The target is a RelE family toxin of a type II toxin-antitoxin system, from Planococcaceae.

Target sequence: MLKILLDKQPRKFLQKQEKSVQLRIYNALQGLKEIPPVGDIRKMQGRQDSYRLRVGTYRAIYTIDYVSETVHILTIDNRGSIY

Starting nanobody, numbered sequentially along the chain: QVQLVESGGGSVQAGGSLRLSCAASGYTDSISAMGWFRQAPGKEREGVAALNVIPGLTYYADSVKGRFTVSLDNAKNTVYLQMNSLKPEDTALYYCAAKFYFGISPLRPSEYEYWGQGTQVTVSA

The predicted pose of the binder on its target:
């Protein structure tokens, strides 16, 4: 199984969320440890090994480093964020 | 990059209580989990209790469930282990540990990257 590393932005984003949102996103991220990964996933156009995981209105952009066997979560945001 | 300093160990009679503390310093913003581990003489190091920082999930070894409680003061980057109803078999050197990655087993010592020096807990009959 792969390991998951959260970058600075995803960590700060999750820290601002209520516990129920933290738990929902945390559980969805566990699916990315699997080979093949489990979740609402799309490959990012024009970027090697870059993907988007959708969790309700939230989305996570991630990359996979197969050498270190690590999923790097680069960003998490909320699609409904209009401001 | 991360330094961990345990405190609160000591000697207590069976049935007593102790509270361990572990202060983290250095590059602490990326810590994903912290845990308590113990090693008795002649035995392998074993997981006791662990906590994911976000979303705050806790994990316990079966031998300590209902007796030990792990908690985190995120503002102080300090994890605690409240140990109640202590037994002689709880006697061990207790270590605090931290990791950056979400792994498979939060109580597996090999998943942890940073370790404290340990604090002795001795429980007499």
């Amino acid at each position: 199984m792969l390991k998951i590393l959260l970058d600075k932005q995803p960590r700060k984003f999750l820290q601002k969320q209520e516990k129920s949102v933290q738990l929902r996103i945390y559980n969805a991220l566990q699916g990315l440890k699997e080979i093949p990964p489990v979740g609402d996933i799309r490959k990012m156009q024009g970027r090697q090994d870059s993907y988007r995981l959708r969790v309700g209105t939230y989305r996570a952009i991630y990359t996979i480093d197969y050498v270190s066997e690590t999923v790097h979560i680069l960003t998490i945001d909320n699609r409904g964020s209009i401001y | 990059q991360v330094q961990l300093v345990e405190s609160g160990g000591g000697s207590v009679q069976a049935g007593g209580s102790l509270r361990l503390s572990c202060a983290a310093s250095g590059y602490t913003d990326s810590i994903s989990a912290m845990g308590w581990f113990r090693q008795a003489p002649g035995k392998e190091r074993e997981g006791v209790a662990a906590l994911n920082v976000i979303p705050g999930l806790t994990y316990y070894a079966d031998s300590v469930k209902g007796r030990f409680t792990v908690s985190l003061d995120n503002a102080k980057n300090t994890v605690y282990l409240q140990m109640n109803s202590l037994k002689p078999e709880d006697t061990a050197l207790y270590y605090c540990a931290a990791k950056f990655y979400f792994g498979i087993s939060p109580l597996r010592p090999s998943e942890y990257e940073y370790w404290g020096q340990g604090t002795q807990v001795t429980v007499s009959a």

Every structure and every effect on binding here is computed rather than measured, and reflects how a prediction model judges the interface.

## Valine at 57

What does L57V, in the nanobody's CDR2 loop, do to the starting design? It makes it less likely to bind, by the model. The original leucine rests against L23 and Y26 on a target helix, while the valine candidate gives no reliable pose to compare. Valine is one carbon shorter and may not reach that greasy patch as well. The starting design remains the parent sequence, the best so far and the base for the next replacement.

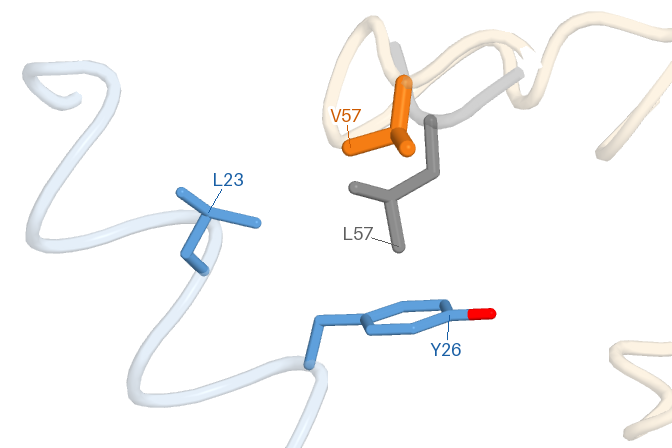
L57V beside target L23 and Y26, with the old side chain in gray, the new one in orange and target residues in blue. Throughout, dashed lines are the polar contacts of just the one model drawn; the text goes by what most predictions agree on, which may be fewer bonds.

## Tryptophan at 55

How does the CDR2 replacement P55W fare? It comes out far behind in the prediction and is dropped. Proline nestles against the target's Q22, L23 and Y26, and with tryptophan the model cannot place the nanobody with confidence. Proline's small ring both fills space and restricts the backbone, so a bulky indole may spoil the fit, the loop's shape, or both.

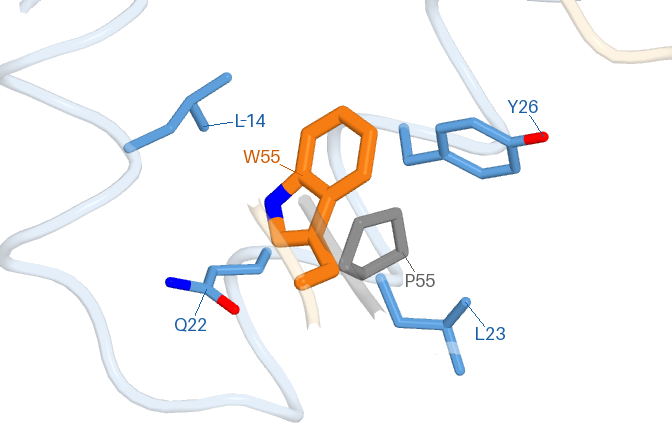
P55W with target L14, Q22, L23 and Y26.

## Arginine at 29

What about reversing a charge in CDR1 with D29R? The candidate is inferior by the score, so the aspartate stays. D29 only grazes the target's R11, and the arginine version has no dependable pose. One plausible reading is electrostatic: a negative side chain near R11 has become a positive one that would repel it.

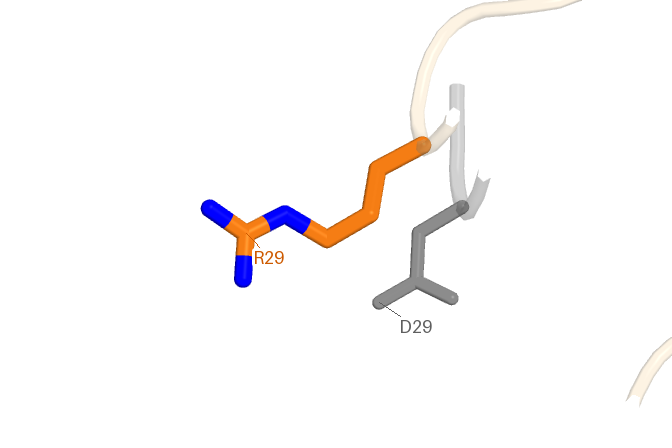
D29R, with no target residue close enough to be drawn.

## Serine at 52, methionine at 54

What happens when N52S and I54M enter CDR2 together? The pair falls behind in the prediction, and neither is kept. In the parent sequence, N52 hydrogen-bonds to target Y26, and I54 lies against target L14, Q15 and Q22. Serine has less reach than asparagine and methionine is floppier than isoleucine, so either could be responsible. With no trustworthy pose, and both changed at once, the blame cannot be assigned.

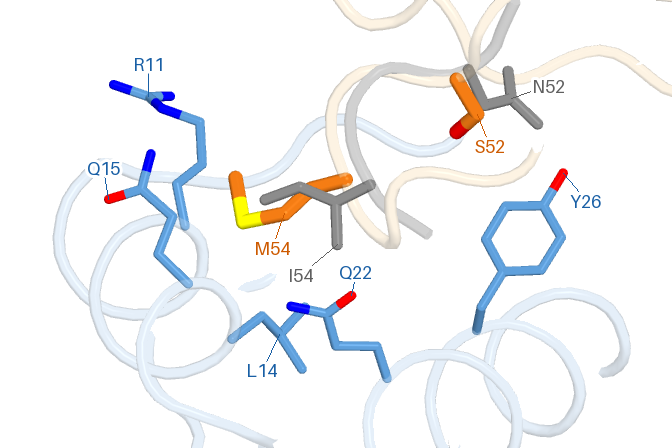
N52S and I54M with target R11, L14, Q15, Q22 and Y26.

## Alanine at 32

Does removing a hydroxyl from CDR1, through S32A, make a difference? It does: the candidate is more likely to bind, by the model, and becomes the parent sequence. Serine and alanine both just brush the target's R11, and elsewhere the nanobody's Y101 loses its packing against target T70. These contacts do not explain the gain.

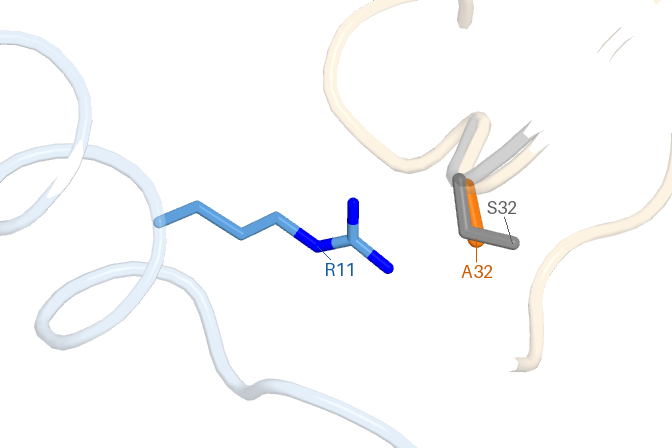
S32A next to target R11.

## Arginine at 54, alanine at 104

How do I54R in CDR2 and I104A in CDR3 work as a pair? They are far inferior by the score, and both are discarded. I54 had covered target L14, Q15 and Q22, and I104 had leaned on target M1; the candidate yields no convincing pose. Arginine brings a charge to a partly nonpolar patch near the target's positive R11, while alanine removes most of a hydrophobic side chain. Either or both could account for the loss.

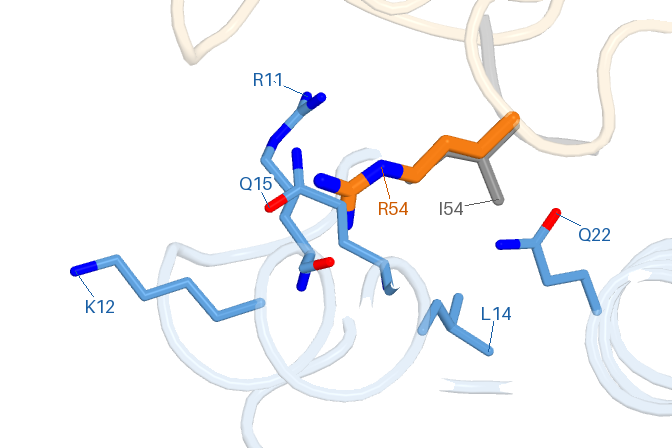
I54R, with the variant laid onto the earlier design's pose, beside target R11, K12, L14, Q15 and Q22.

## Leucine at 56

What comes of giving a CDR2 glycine a side chain with G56L? This candidate comes out ahead in the prediction and takes over as the parent sequence. Glycine had no lasting contact with the target, whereas L56 makes a backbone hydrogen bond to target K19. Elsewhere, the nanobody's S30 gains a hydrogen bond to target R11, and N52 loses its bond to target Y26. Since the new contact at 56 involves the backbone, leucine may help by settling the loop into a suitable shape.

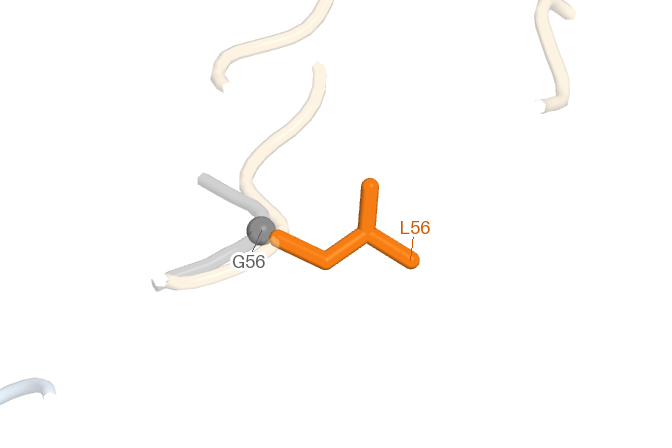
G56L, with no target residue near enough to appear.

## Leucine at 102

Can leucine stand in for an aromatic ring in CDR3, as F102L? The model rates the result less likely to bind, so phenylalanine stays. Both residues form a backbone-to-backbone hydrogen bond with I4 on a target strand, and both pack against target I4, L6 and Y26. Leucine even adds a backbone hydrogen bond to target K33. The contacts alone do not account for the decline, though the larger, flat ring may fill this hydrophobic space between strand and helix more completely.

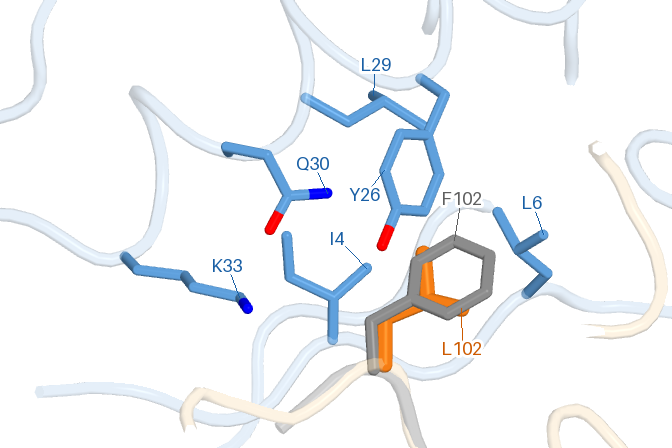
F102L among target I4, L6, Y26, L29, Q30 and K33.

## Serine at 100

And what of F100S, two residues earlier in CDR3? It is superior by the score, and serine is carried into the new parent sequence. Position 100 makes only glancing contact with target L5, before and after. Meanwhile N52 recovers its hydrogen bond to target Y26, and S30 gives up the one it had gained to target R11. The ring apparently contributed little to the interface, and a small polar residue may let the loop sit more comfortably.

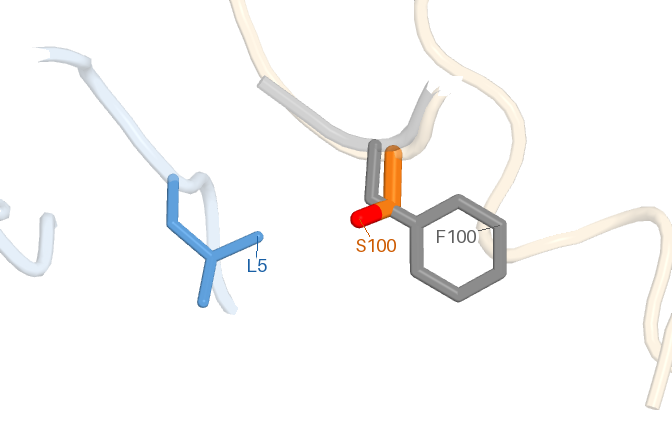
F100S beside target L5.

## Aspartate at 56

How does a negative charge in CDR2, from L56D, perform? It leaves the nanobody less likely to bind, by the model, and leucine is retained. L56's backbone hydrogen bond to target K19 disappears, and aspartate only skims that lysine. Opposite charges might be expected to pair up, but no salt bridge appears. The local shape of the loop may matter more here than charge does.

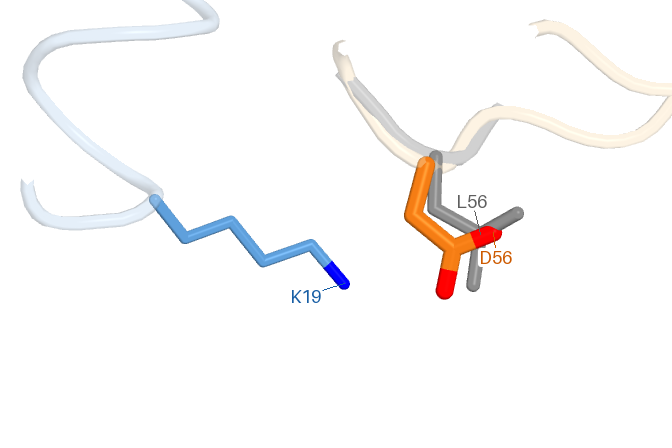
L56D near target K19.

## Glycine at 55

Where does P55G leave the design? Far behind the parent sequence in the prediction, so proline stays. Its ring had been tucked against target Q22, L23 and Y26, and without it the model settles on no clear pose. Glycine removes the packing surface and frees the backbone. Taken with tryptophan, this suggests that the position needs proline's particular combination of modest size and stiffness.

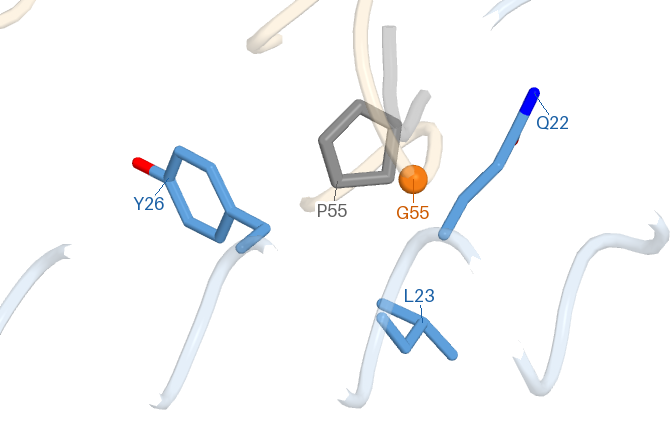
P55G with target Q22, L23 and Y26.

## Aspartate at 57

What is the effect of L57D? The candidate is far less likely to bind, by the model, and is set aside. Leucine's contacts with target L23 and Y26 give way to an uncertain pose. Aspartate is roughly leucine's shape, but pressing its charge against a nonpolar surface would mean shedding water with little in return, which probably explains the drop.

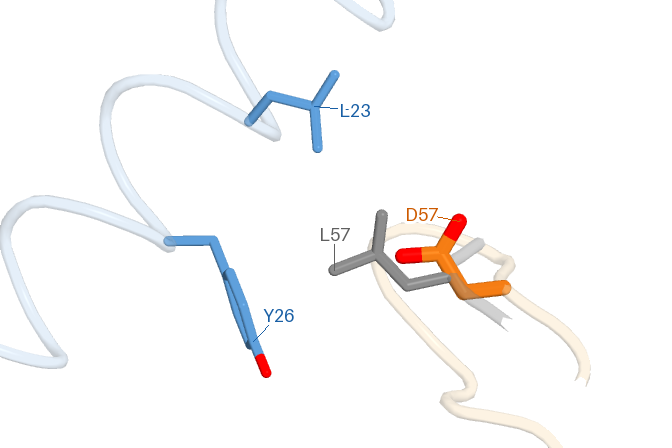
L57D by target L23 and Y26.

## Isoleucine at 57

Does moving a methyl branch, as L57I does, matter? The two versions come out about level in the prediction, and the parent sequence keeps leucine. Isoleucine packs against the same target residues, L23 and Y26. The patch seems to accept either branching pattern as long as size and hydrophobic character are preserved.

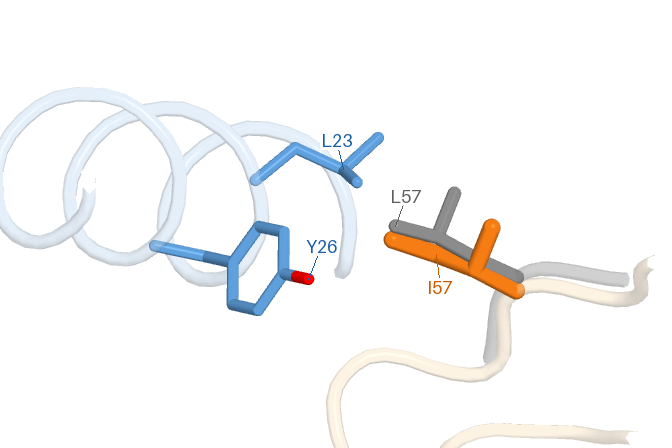
L57I alongside target L23 and Y26.

## Tryptophan at 57

How does a larger hydrophobic residue, L57W, compare? By the score it is far inferior, and it goes no further. Where leucine fitted against target L23 and Y26, tryptophan leaves the model without a firm placement for the nanobody. Being hydrophobic appears not to be enough, and the rigid double ring is probably too big for the space.

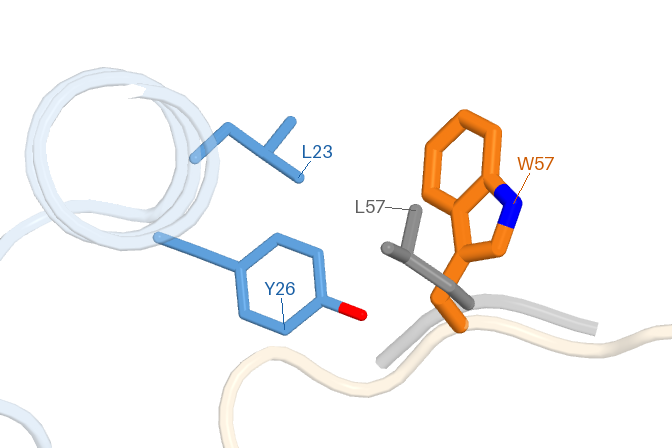
L57W with target L23 and Y26.

## Valine at 57 in a new setting

What does L57V do now that the parent sequence carries S32A, G56L and F100S? It comes out behind in the prediction and is not adopted. This time there is a pose to inspect: valine only just reaches target L23 and no longer packs on Y26. The nanobody's N52 now packs against that tyrosine and its Y59 hydrogen-bonds to it, but these additions evidently do not compensate. The picture supports the idea that valine is too short.

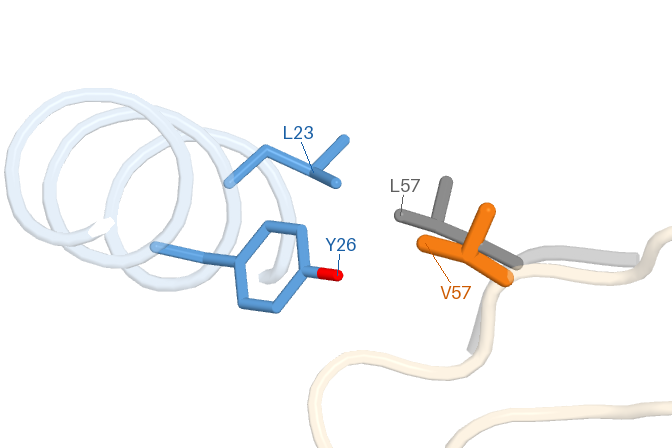
L57V in the updated design, with target L23 and Y26.

## Proline at 100

What follows from stiffening CDR3 with S100P? The candidate is less likely to bind, by the model, so serine remains. Proline, like serine, has only marginal contact with target L5, but over in CDR2 the hydrogen bond from N52 to target Y26 is lost. All three residues tried at 100 make little contact with the target, so their differences probably arise from how they shape the loop, and proline may bend it unfavorably.

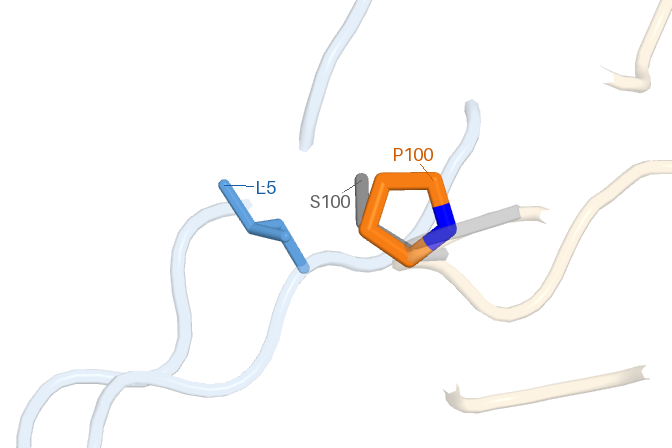
S100P next to target L5.

## Alanine at 99, proline at 105

How do K99A and S105P, both in CDR3, fare together? They come out ahead in the prediction, and both join the parent sequence. Neither lysine nor alanine at 99 holds a stable contact with the target, and position 105 goes from none to a light touch on target K33. The notable change is at the nanobody's F102, which now also packs against target L14 and L29, although N52 loses its bond to target Y26 and I104 leaves target M1. The pair may reshape the loop so that the ring sits deeper, but neither replacement can be credited alone.

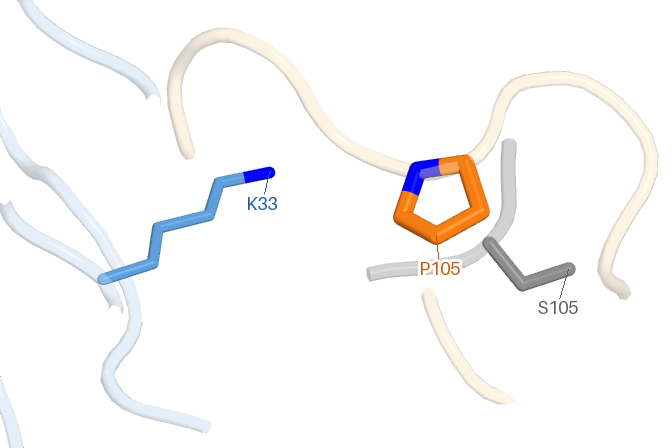
S105P near target K33.

## Glutamate at 105

What does P105E change? By the score, essentially nothing, and the parent sequence keeps proline. The faint contact with target K33 goes away, and glutamate finds no steady partner despite its opposite charge. Position 105 seems tolerant, and proline itself does not appear necessary to maintain the preceding gain.

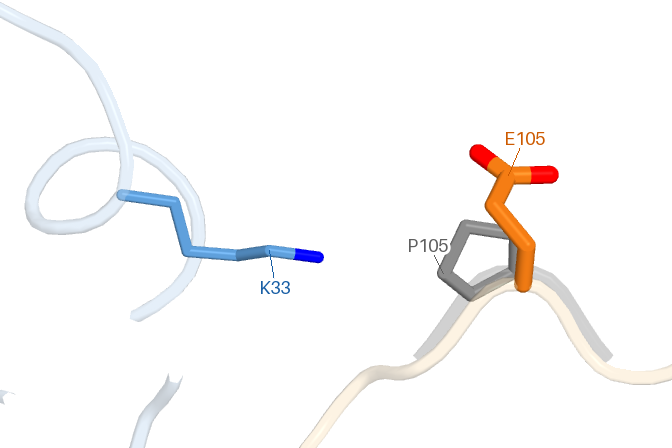
P105E with target K33.

## Proline at 103

What happens when G103P alters the middle of CDR3? The candidate falls far behind in the prediction and is rejected. Glycine's backbone hydrogen bond to target K33 is lost, and proline makes no consistent contact. Next door, F102 loses its backbone bond to target I4 and its packing on target L14 and L29. Gains by N52, bonding to target Y26, and I104, packing on target K33, do not offset this. Proline lacks a backbone NH and cannot adopt many of glycine's angles, so it probably pulls F102 out of place.

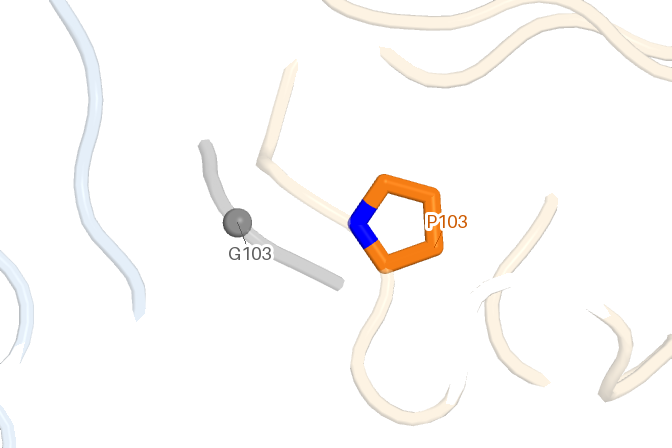
G103P, with the old binder laid onto the new pose and no target residue close enough to be drawn.

## What this target wants

The best design overall carries S32A, G56L, K99A, F100S and S105P. It is far more likely to bind than the starting nanobody, by the model, and its interface is predicted with confidence.

Final sequence: QVQLVESGGGSVQAGGSLRLSCAASGYTDSIAAMGWFRQAPGKEREGVAALNVIPLLTYYADSVKGRFTVSLDNAKNTVYLQMNSLKPEDTALYYCAAASYFGIPPLRPSEYEYWGQGTQVTVSA

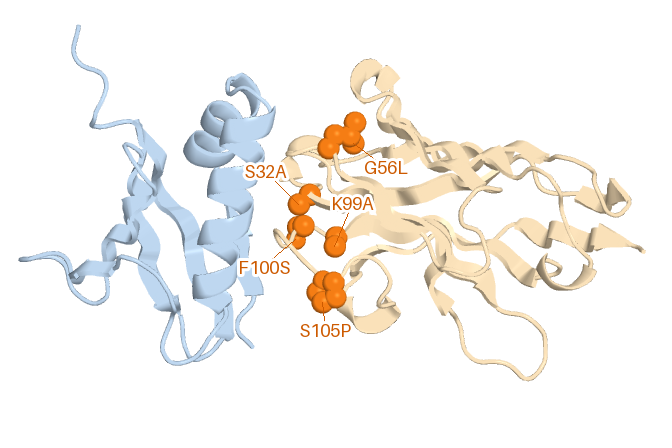
The whole final complex, with the target in pale blue, the binder in pale orange and the side chains that differ from the start as orange spheres.

The predictions favor a close-fitting, mostly nonpolar CDR2 against the target's helices. The nanobody's I54 covers target L14, Q15 and Q22, though it was only ever replaced alongside another residue. Position 55 favors proline against target Q22, L23 and Y26, and position 57 favors leucine or isoleucine against target L23 and Y26. At 56, leucine, with its backbone bond to target K19, does better than glycine or aspartate.

In CDR3, the model prefers phenylalanine to leucine at 102, where it bonds to the backbone of target I4 and packs among target I4, L6, L14, Y26 and L29. Beside it, Y101 rests on target K3 and L5, and G103 makes a backbone bond to target K33. At the edges of the interface, the predictions favor alanine at 32, serine at 100, and aspartate over arginine at 29, which ends with a backbone bond to target R11.

The changes to avoid, by these predictions, are tryptophan or glycine at 55, a shorter, bulkier or negatively charged residue at 57, and proline at 100 or 103. Adding acidic residues near the target's lysines brings no predicted benefit at 56 or 105. Every favored replacement falls at a position that initially had little or no target contact, which suggests keeping the central packing residues and tuning the loops that hold them.